A binder for this site has to cover exposed hydrocarbon while accommodating the charges around it. The target, a type II toxin-antitoxin system RelE family toxin from Campylobacter sp., presents a largely helical surface on which leucine, isoleucine, phenylalanine and valine lie among lysines and glutamates, with loops at one edge.

The target sequence is: MKTTINNRADKHLEKLLKGDPKSALKIKIFLNEVLATAQNPLELSNCRKVMGATDNRWRWRVGQYRIIGIITNSNEIQILSIIEIDKKDDNTYNK

The starting design, a 92-residue minibinder, is: DDDENDFSKGMSMYRVLASRNVLERKIAEFKELLAEGKLTPYSLNEYKTIFEMVLEKAEKDKRKGRKSYFSEELLERARQALAEVEAAIAAQ

Predicted structure:
Amino acid sequence: MKTTINNRADKHLEKLLKGDPKSALKIKIFLNEVLATAQNPLELSNCRKVMGATDNRWRWRVGQYRIIGIITNSNEIQILSIIEIDKKDDNTYNK
Amino acid sequence: DDDENDFSKGMSMYRVLASRNVLERKIAEFKELLAEGKLTPYSLNEYKTIFEMVLEKAEKDKRKGRKSYFSEELLERARQALAEVEAAIAAQ
């Protein structure tokens, strides 16, 4: 399944590389080596469907971050955002 | 304990590297770049981070009696690769 990243998420990853380089590296490796090459990225163990969304929205959890994407009409993954998770912040799914 | 519920804890670097032969590919990638003289200080530190994290976790699992996701052969290749990274950093 083809994977793309939108400009907003890409710029957030660039900023993260400066402020939290270990987390940025982990996310980069996940996106490029695991997600982009997976035969079925929606069945990865760190993946869940975002319930109640108006689109086909999914998230992958990597360390303390959630990677939010949608499945497009052409059956591709588009990464929309990378969200840092505080242990008590449950509102990340509503974005 | 820390391996029983992957989804609830998020994917650690160790599990990312265990997925889809990623660690093996990163070692091969490093060796190729080293032989070609194409490593930068930045890329050397990235490889150092990768190899250190996997080896630290593997050693912790061994002390706690847990099975590693990686074969001992692959872990030894990672140890050798880390030594080469450190030598290359020291030569900067």
């Amino acid at each position: 399944m083809k994977t793309t990243i939108n400009n907003r998420a890409d710029k957030h990853l660039e900023k993260l590389l400066k402020g939290d380089p270990k987390s940025a590296l982990k996310i980069k490796i996940f996106l490029n080596e695991v997600l982009a090459t997976a035969q079925n990225p929606l069945e990865l163990s760190n993946c869940r469907k975002v319930m109640g969304a108006t689109d086909n929205r999914w998230r992958w959890r990597v360390g303390q971050y959630r990677i939010i994407g949608i499945i497009t009409n052409s059956n591709e993954i588009q990464i929309l955002s990378i969200i840092e998770i505080d242990k008590k912040d449950d509102n990340t799914y509503n974005k | 304990d820390d391996d029983e519920n992957d989804f609830s804890k998020g994917m650690s670097m160790y599990r990312v590297l265990a997925s889809r032969n990623v660690l093996e590919r990163k070692i091969a990638e490093f060796k190729e770049l080293l032989a070609e003289g194409k490593l930068t200080p930045y890329s050397l530190n990235e490889y150092k981070t990768i190899f250190e994290m996997v080896l630290e976790k593997a050693e912790k699992d061994k002390r706690k009696g847990r099975k590693s996701y990686f074969s001992e052969e692959l872990l030894e290749r990672a140890r050798q690769a880390l030594a080469e990274v450190e030598a290359a950093i020291a030569a900067q």

The binder meets the target through an N-terminal loop and three helices. All structures and outcomes here are computed, with effects on binding inferred from modelled complexes and never measured. Each round makes a substitution in the reference, the best design so far, which at first is the starting design.

Round 1 tries R25N, and the calculation is indifferent to it. In the binder's second helix, Arg25 forms a salt bridge with target Glu33 and a hydrogen bond to that residue's backbone. The shorter, neutral asparagine keeps no steady contact. The arginine appears dispensable, perhaps because neighboring binder Lys26 also pairs with Glu33.

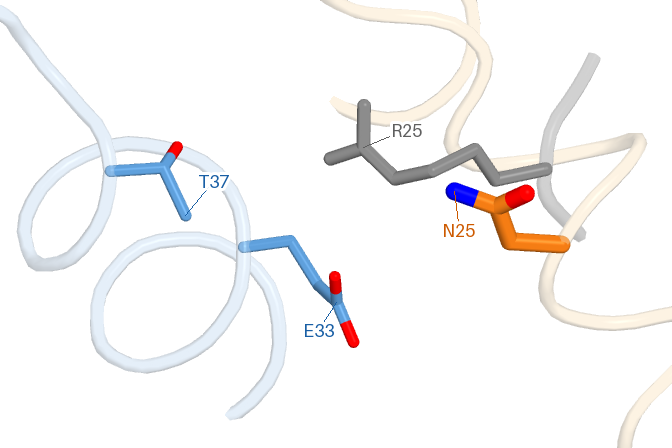
R25N is shown with the old side chain in gray, the new one in orange, and target Glu33 and Thr37 in blue. Only one of the repeated predictions is pictured each time, with dashes for its possible hydrogen bonds; the discussion ignores those that don't recur across predictions.

Round 2, K26H, is disfavored by the calculation. Binder Lys26 lies against target Glu33 and forms a salt bridge with it, whereas the histidine variant cannot be placed confidently. Histidine is shorter and mostly uncharged, so it may fail to offset the repulsion between target Glu33 and nearby binder Glu29.

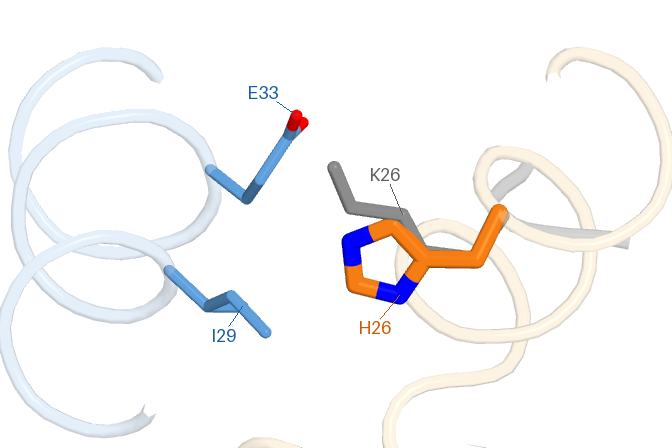
K26H is laid onto the earlier design's pose, beside target Ile29 and Glu33.

In round 3, the calculation disfavors M13R. Met13, in the binder's first helix, rests on target Leu25, Lys26 and Ile29. No reliable pose emerges with arginine, so any explanation is tentative, but a positive charge seems poorly suited to two aliphatic side chains and a lysine.

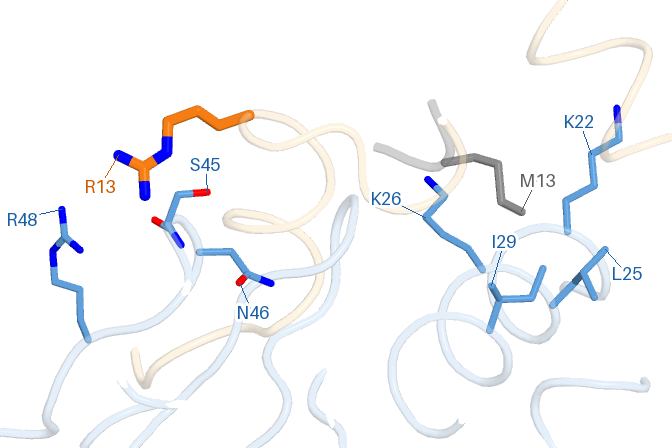
M13R is overlaid on the earlier pose, with target residues including Leu25, Lys26 and Ile29.

M13E, in round 4, is disfavored as well. Glutamate could in principle pair with target Lys26, yet the methionine's packing again gives way to an uncertain pose. Since both charges fare worse, the likely problem is the cost of stripping water from a charged group on a mostly nonpolar patch. The starting design remains the reference.

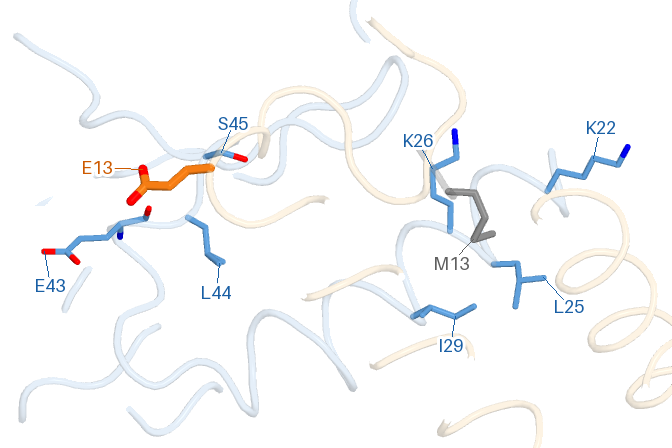
M13E is overlaid on the earlier pose, near target Lys22, Leu25, Lys26 and Ile29.

Round 5 introduces S8G, which the calculation strongly favors. Ser8, in the binder's N-terminal loop, makes a backbone hydrogen bond to target Arg61, while glycine only grazes target Ser45 and Asn46. The larger changes occur elsewhere as the pose shifts. Binder Met11 gives up its packing on target Phe30 and Asn46 and its backbone hydrogen bond with Arg61. Binder Asp6 gains packing and a salt bridge with target Lys26, plus a backbone hydrogen bond with target Gly63.

Binder Phe7, previously against target Ser45 and Arg48, now sits among target Lys26, Ile29, Phe30, Val34 and Val62. Glycine permits backbone angles that are costly for other residues, and this freedom plausibly lets the loop deliver its aromatic ring to a more hydrophobic site. The S8G design becomes the reference.

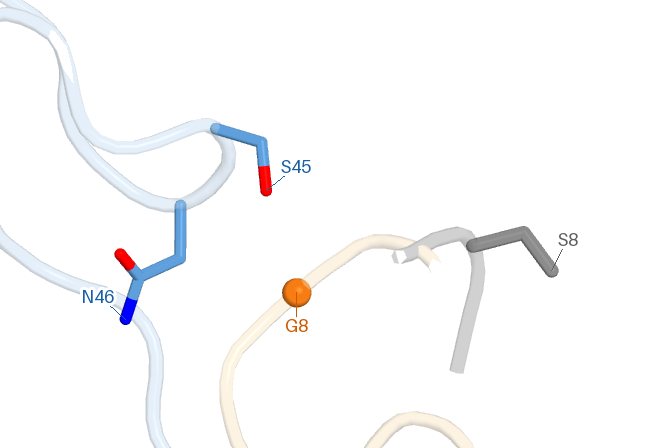
S8G is shown near target Ser45 and Asn46, with the old binder laid onto the new pose.

Round 6, F7E, comes out about level with the new reference. The ring's packing around target Ile29, Phe30 and Val34 disappears, glutamate finds no lasting partner, and the binder adopts a different pose. The contacts do not explain why this costs nothing, and the result says little about whether the ring's site could accept a charge.

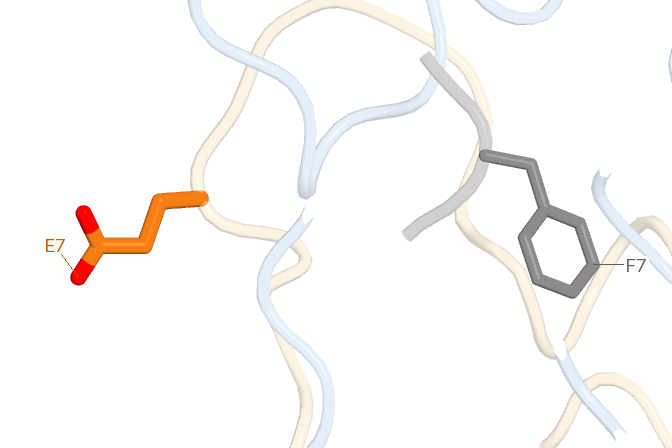
F7E is shown with the old binder laid onto the new pose and no target residue close enough to draw.

The calculation neither favors nor disfavors Y42F in round 7. Tyr42, in the binder's third helix, touches target Glu14 and Leu17 and hydrogen-bonds to target Lys28. Phenylalanine keeps the packing without that bond, and binder Asn45 also loses its hydrogen bond to the backbone of target Leu17. The ring alone seems sufficient here.

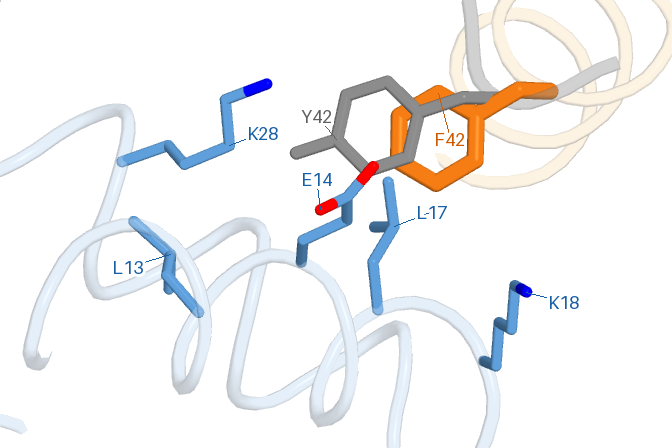
Y42F appears with target residues including Glu14, Leu17 and Lys28.

Round 8 tests F7V, and it is strongly disfavored. Valine merely brushes target Arg61, leaving the hydrophobic site that phenylalanine occupies. The pose shifts and some starting contacts return: binder Gly8 and Met11 make backbone hydrogen bonds to target Arg61, and Met11 lies on target Phe30. Binder Asp6 loses target Lys26 and Gly63. A small, branched hydrophobe apparently cannot hold the loop in its newer arrangement.

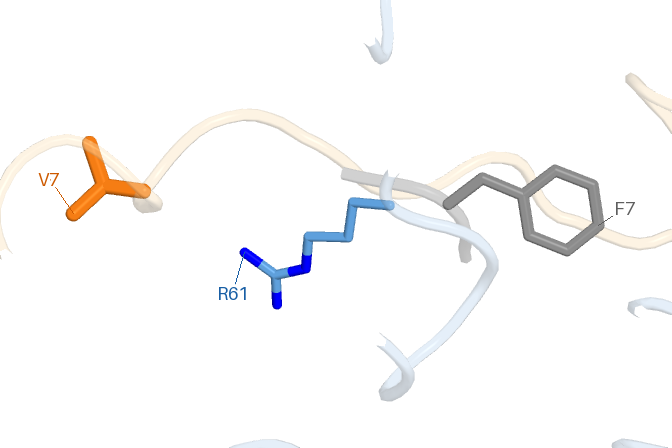
F7V is shown beside target Arg61, with the old binder superimposed on the new pose.

In round 9, F7R is disfavored by a wide margin. Arginine replaces the ring's packing with no stable contact. The pose again shifts, with binder Asp6 releasing target Lys26 and Gly63 while binder Met11 returns to target Phe30, Asn46 and Arg61. Size alone does not seem to be enough, and a cation may be unwelcome near the target's lysine and arginine.

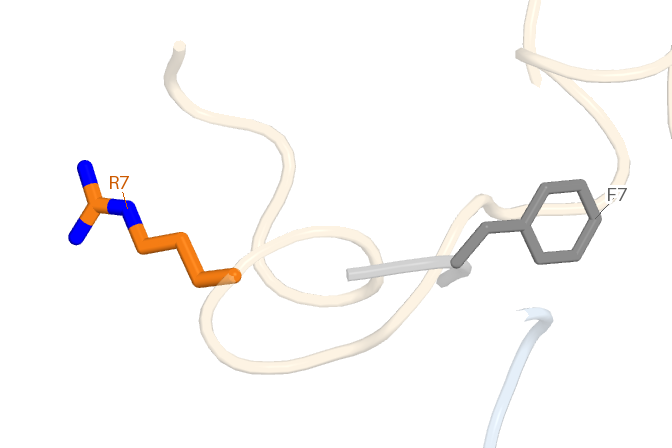
F7R is shown with the old binder superimposed on the new pose and no target residue within drawing range.

E46A leaves the ranking essentially unchanged in round 10. Glu46, in the binder's third helix, leans on target Leu25, and alanine touches target Leu17 instead. The glutamate's original salt bridge to target Lys28 is already absent from the reference, which may be why removing the charge matters little.

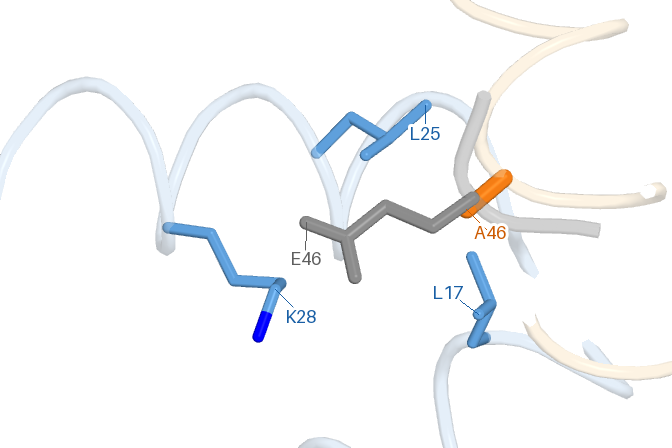
E46A appears with target Leu17, Leu25 and Lys28.

The calculation heavily disfavors F7S in round 11. Small, polar serine makes only glancing contact with target Arg61 in place of the ring's broad packing. In the shifted pose, binder Asp6 loses its salt bridge and backbone hydrogen bond, and binder Asn45 loses its bond to target Leu17. Binder Met11, Met13 and Val16 gain packing on target Phe30, Leu25 and Ile29, respectively, but this apparently cannot make up for the missing ring and bonds.

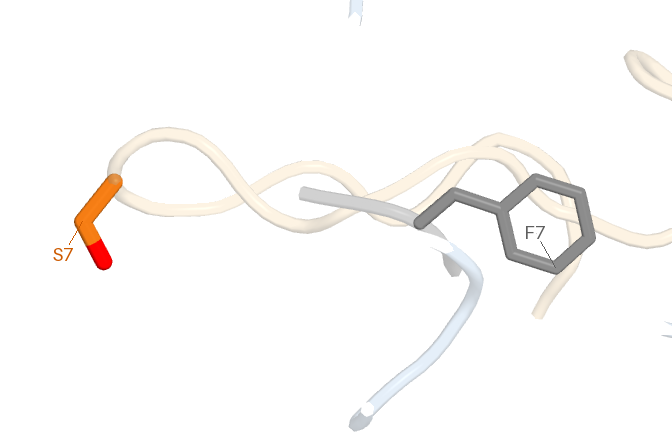
F7S is shown with the old binder laid onto the new pose and no target residue near enough to include.

Round 12 brings T49I, with no clear preference either way. Thr49, in the binder's third helix, contacts target Pro21, Lys22 and Leu25, and isoleucine retains the proline and leucine. Binder Ile50 gains target Ile29, while binder Asn45 loses its hydrogen bond to target Leu17. These changes may simply cancel, and the reference still carries only S8G.

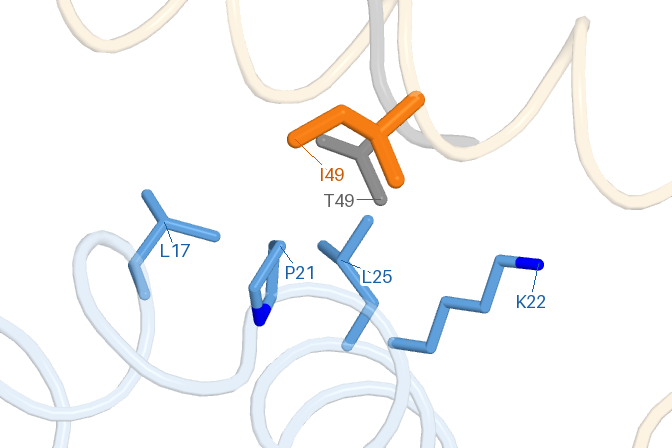
T49I appears with target Leu17, Pro21, Lys22 and Leu25.

In round 13, N45L is favored by the calculation. Asn45, also in the binder's third helix, hydrogen-bonds to the backbone of target Leu17, whereas leucine packs against that residue. The hydrogen bond vanishes in several earlier variants, suggesting that it is marginal, and nonpolar contact may serve better because it avoids taking an amide out of water. The substitution is kept, making S8G/N45L the reference.

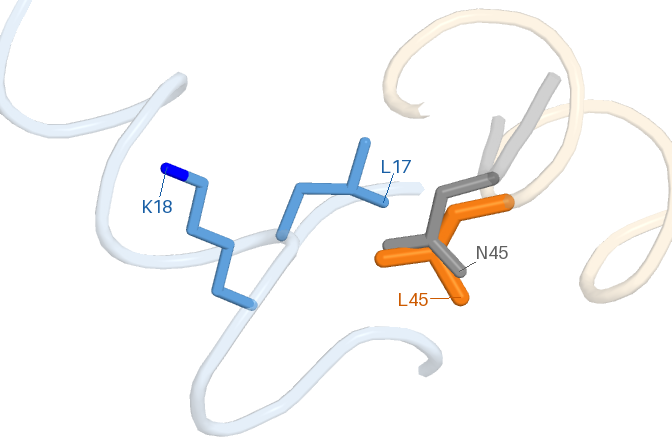
N45L appears with target Leu17 and Lys18.

Round 14, N21G, makes no appreciable difference. This binder position lies in the loop between the first two helices, and neither residue consistently touches the target. Adjacent binder Arg20 loses its hydrogen bond to target Thr37 without evident cost. The benefit of glycine at position 8 therefore does not extend to every loop.

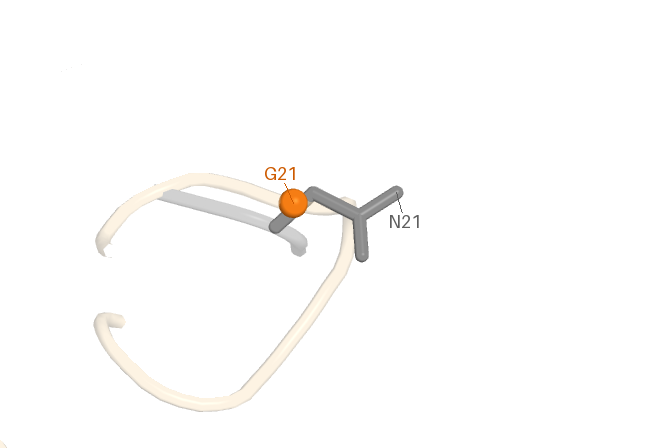
N21G is shown with no target residue close enough to draw.

F7Y ranks alongside the reference in round 15. Tyrosine preserves packing on target Lys26, Phe30, Val34 and Val62, drops Ile29, and adds hydrogen bonds to the backbone of Lys26 and Phe30. Binder Arg20 trades its bond to target Thr37 for a salt bridge with target Glu33. Tyrosine is the only replacement tried that stays in this site, which suggests that an aromatic ring supports the pose, although the hydroxyl brings no net predicted gain.

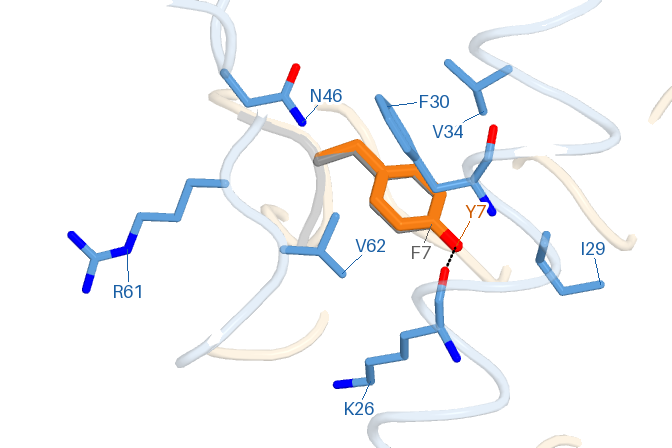
F7Y appears among target residues including Lys26, Ile29, Phe30, Val34 and Val62.

Round 16 tests D6L, and the calculation treats it as roughly equivalent. In the binder's loop, Asp6 both touches target Lys26 and pairs with its charge. Leucine keeps the packing and reaches target Val62, while binder Glu46 and Ile50 lose contact with target Lys28 and Leu25, respectively. Added nonpolar contact may compensate for the missing salt bridge.

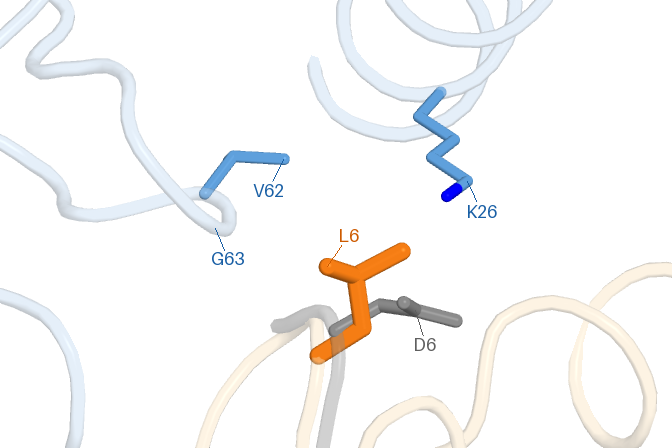
D6L appears with target Lys26, Val62 and Gly63.

M13W, in round 17, is neither favored nor disfavored. Methionine contacts target Lys26 and Ile29, and tryptophan keeps only Lys26. Elsewhere, binder Val16 and Arg20 settle against target Glu33, and binder Leu45 reaches target Lys18. Position 13 seems to tolerate bulk better than charge, although the charged variants belong to the starting background and its earlier pose.

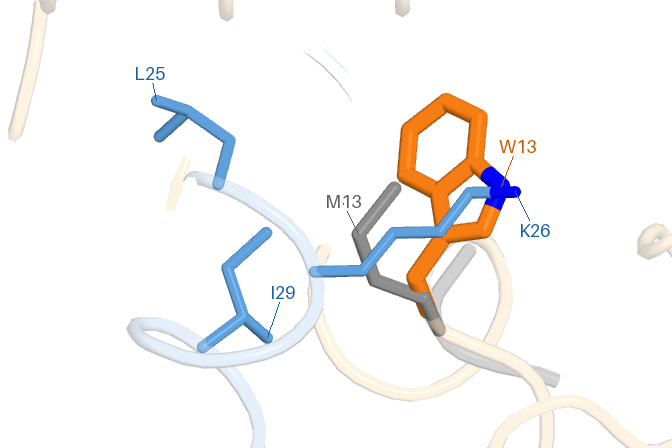
M13W appears with target Leu25, Lys26 and Ile29.

In round 18, K9A has a neutral outcome. Binder Lys9 hydrogen-bonds through its backbone to target Ser45, a residue that alanine only skims, and binder Leu45 gains contact with target Lys18. The lysine side chain has no steady partner of its own, which may explain why it can be trimmed.

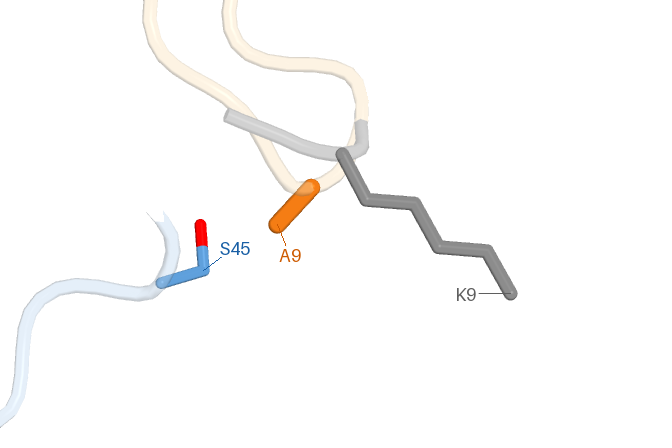
K9A appears beside target Ser45.

Round 19 tries L45Y, which the calculation disfavors. Tyrosine keeps the leucine's contact with target Leu17 and extends to target Pro21. Binder Lys26 gains target Ile29, while binder Thr49 loses target Lys22. The contacts give no clear cause, though the larger, more rigid side chain may disturb how the third helix sits. Leucine is retained.

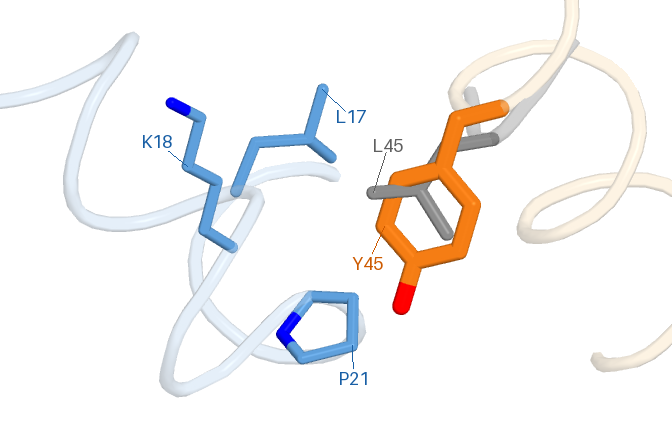
L45Y appears with target Leu17, Lys18 and Pro21.

The best design overall is S8G/N45L, which is strongly favored over the start and has a confidently predicted interface. Its sequence is: DDDENDFGKGMSMYRVLASRNVLERKIAEFKELLAEGKLTPYSLLEYKTIFEMVLEKAEKDKRKGRKSYFSEELLERARQALAEVEAAIAAQ

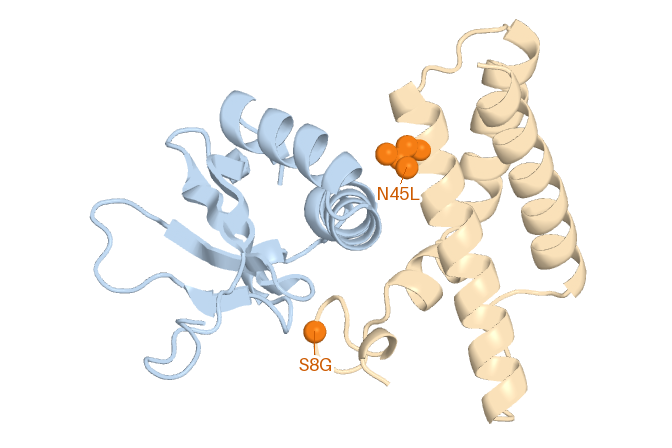
The whole final complex is shown with the target in pale blue, the binder in pale orange, and the S8G/N45L positions as orange spheres.

The predictions favor a binder that covers both ends of the target's hydrophobic surface. At one end, glycine at binder position 8 accompanies phenylalanine or tyrosine at position 7, with the ring against target Lys26, Phe30, Val34 and Val62. At the other, leucine at binder position 45 covers target Leu17, next to an aromatic ring at position 42 that needs no hydroxyl. Between them, binder position 13 suits an uncharged, largely nonpolar side chain such as methionine or tryptophan. Positive charge near target Glu33 also appears useful, with lysine preferred to histidine at binder position 26 in the starting pose, although binder Arg25 supplies that salt bridge in the final model.

The calculations argue against valine, serine or arginine at binder position 7, either charge at 13, and tyrosine at 45. Glutamate at 7 holds level only with a different pose. The individual substitutions tried at binder positions 6, 9, 21, 25, 46 and 49 change little, so these offer some latitude. Several hydrogen bonds and salt bridges can be given up with no clear loss in predicted binding, which puts the priority on a loop that can seat its aromatic ring and on nonpolar side chains sized to the surface they cover.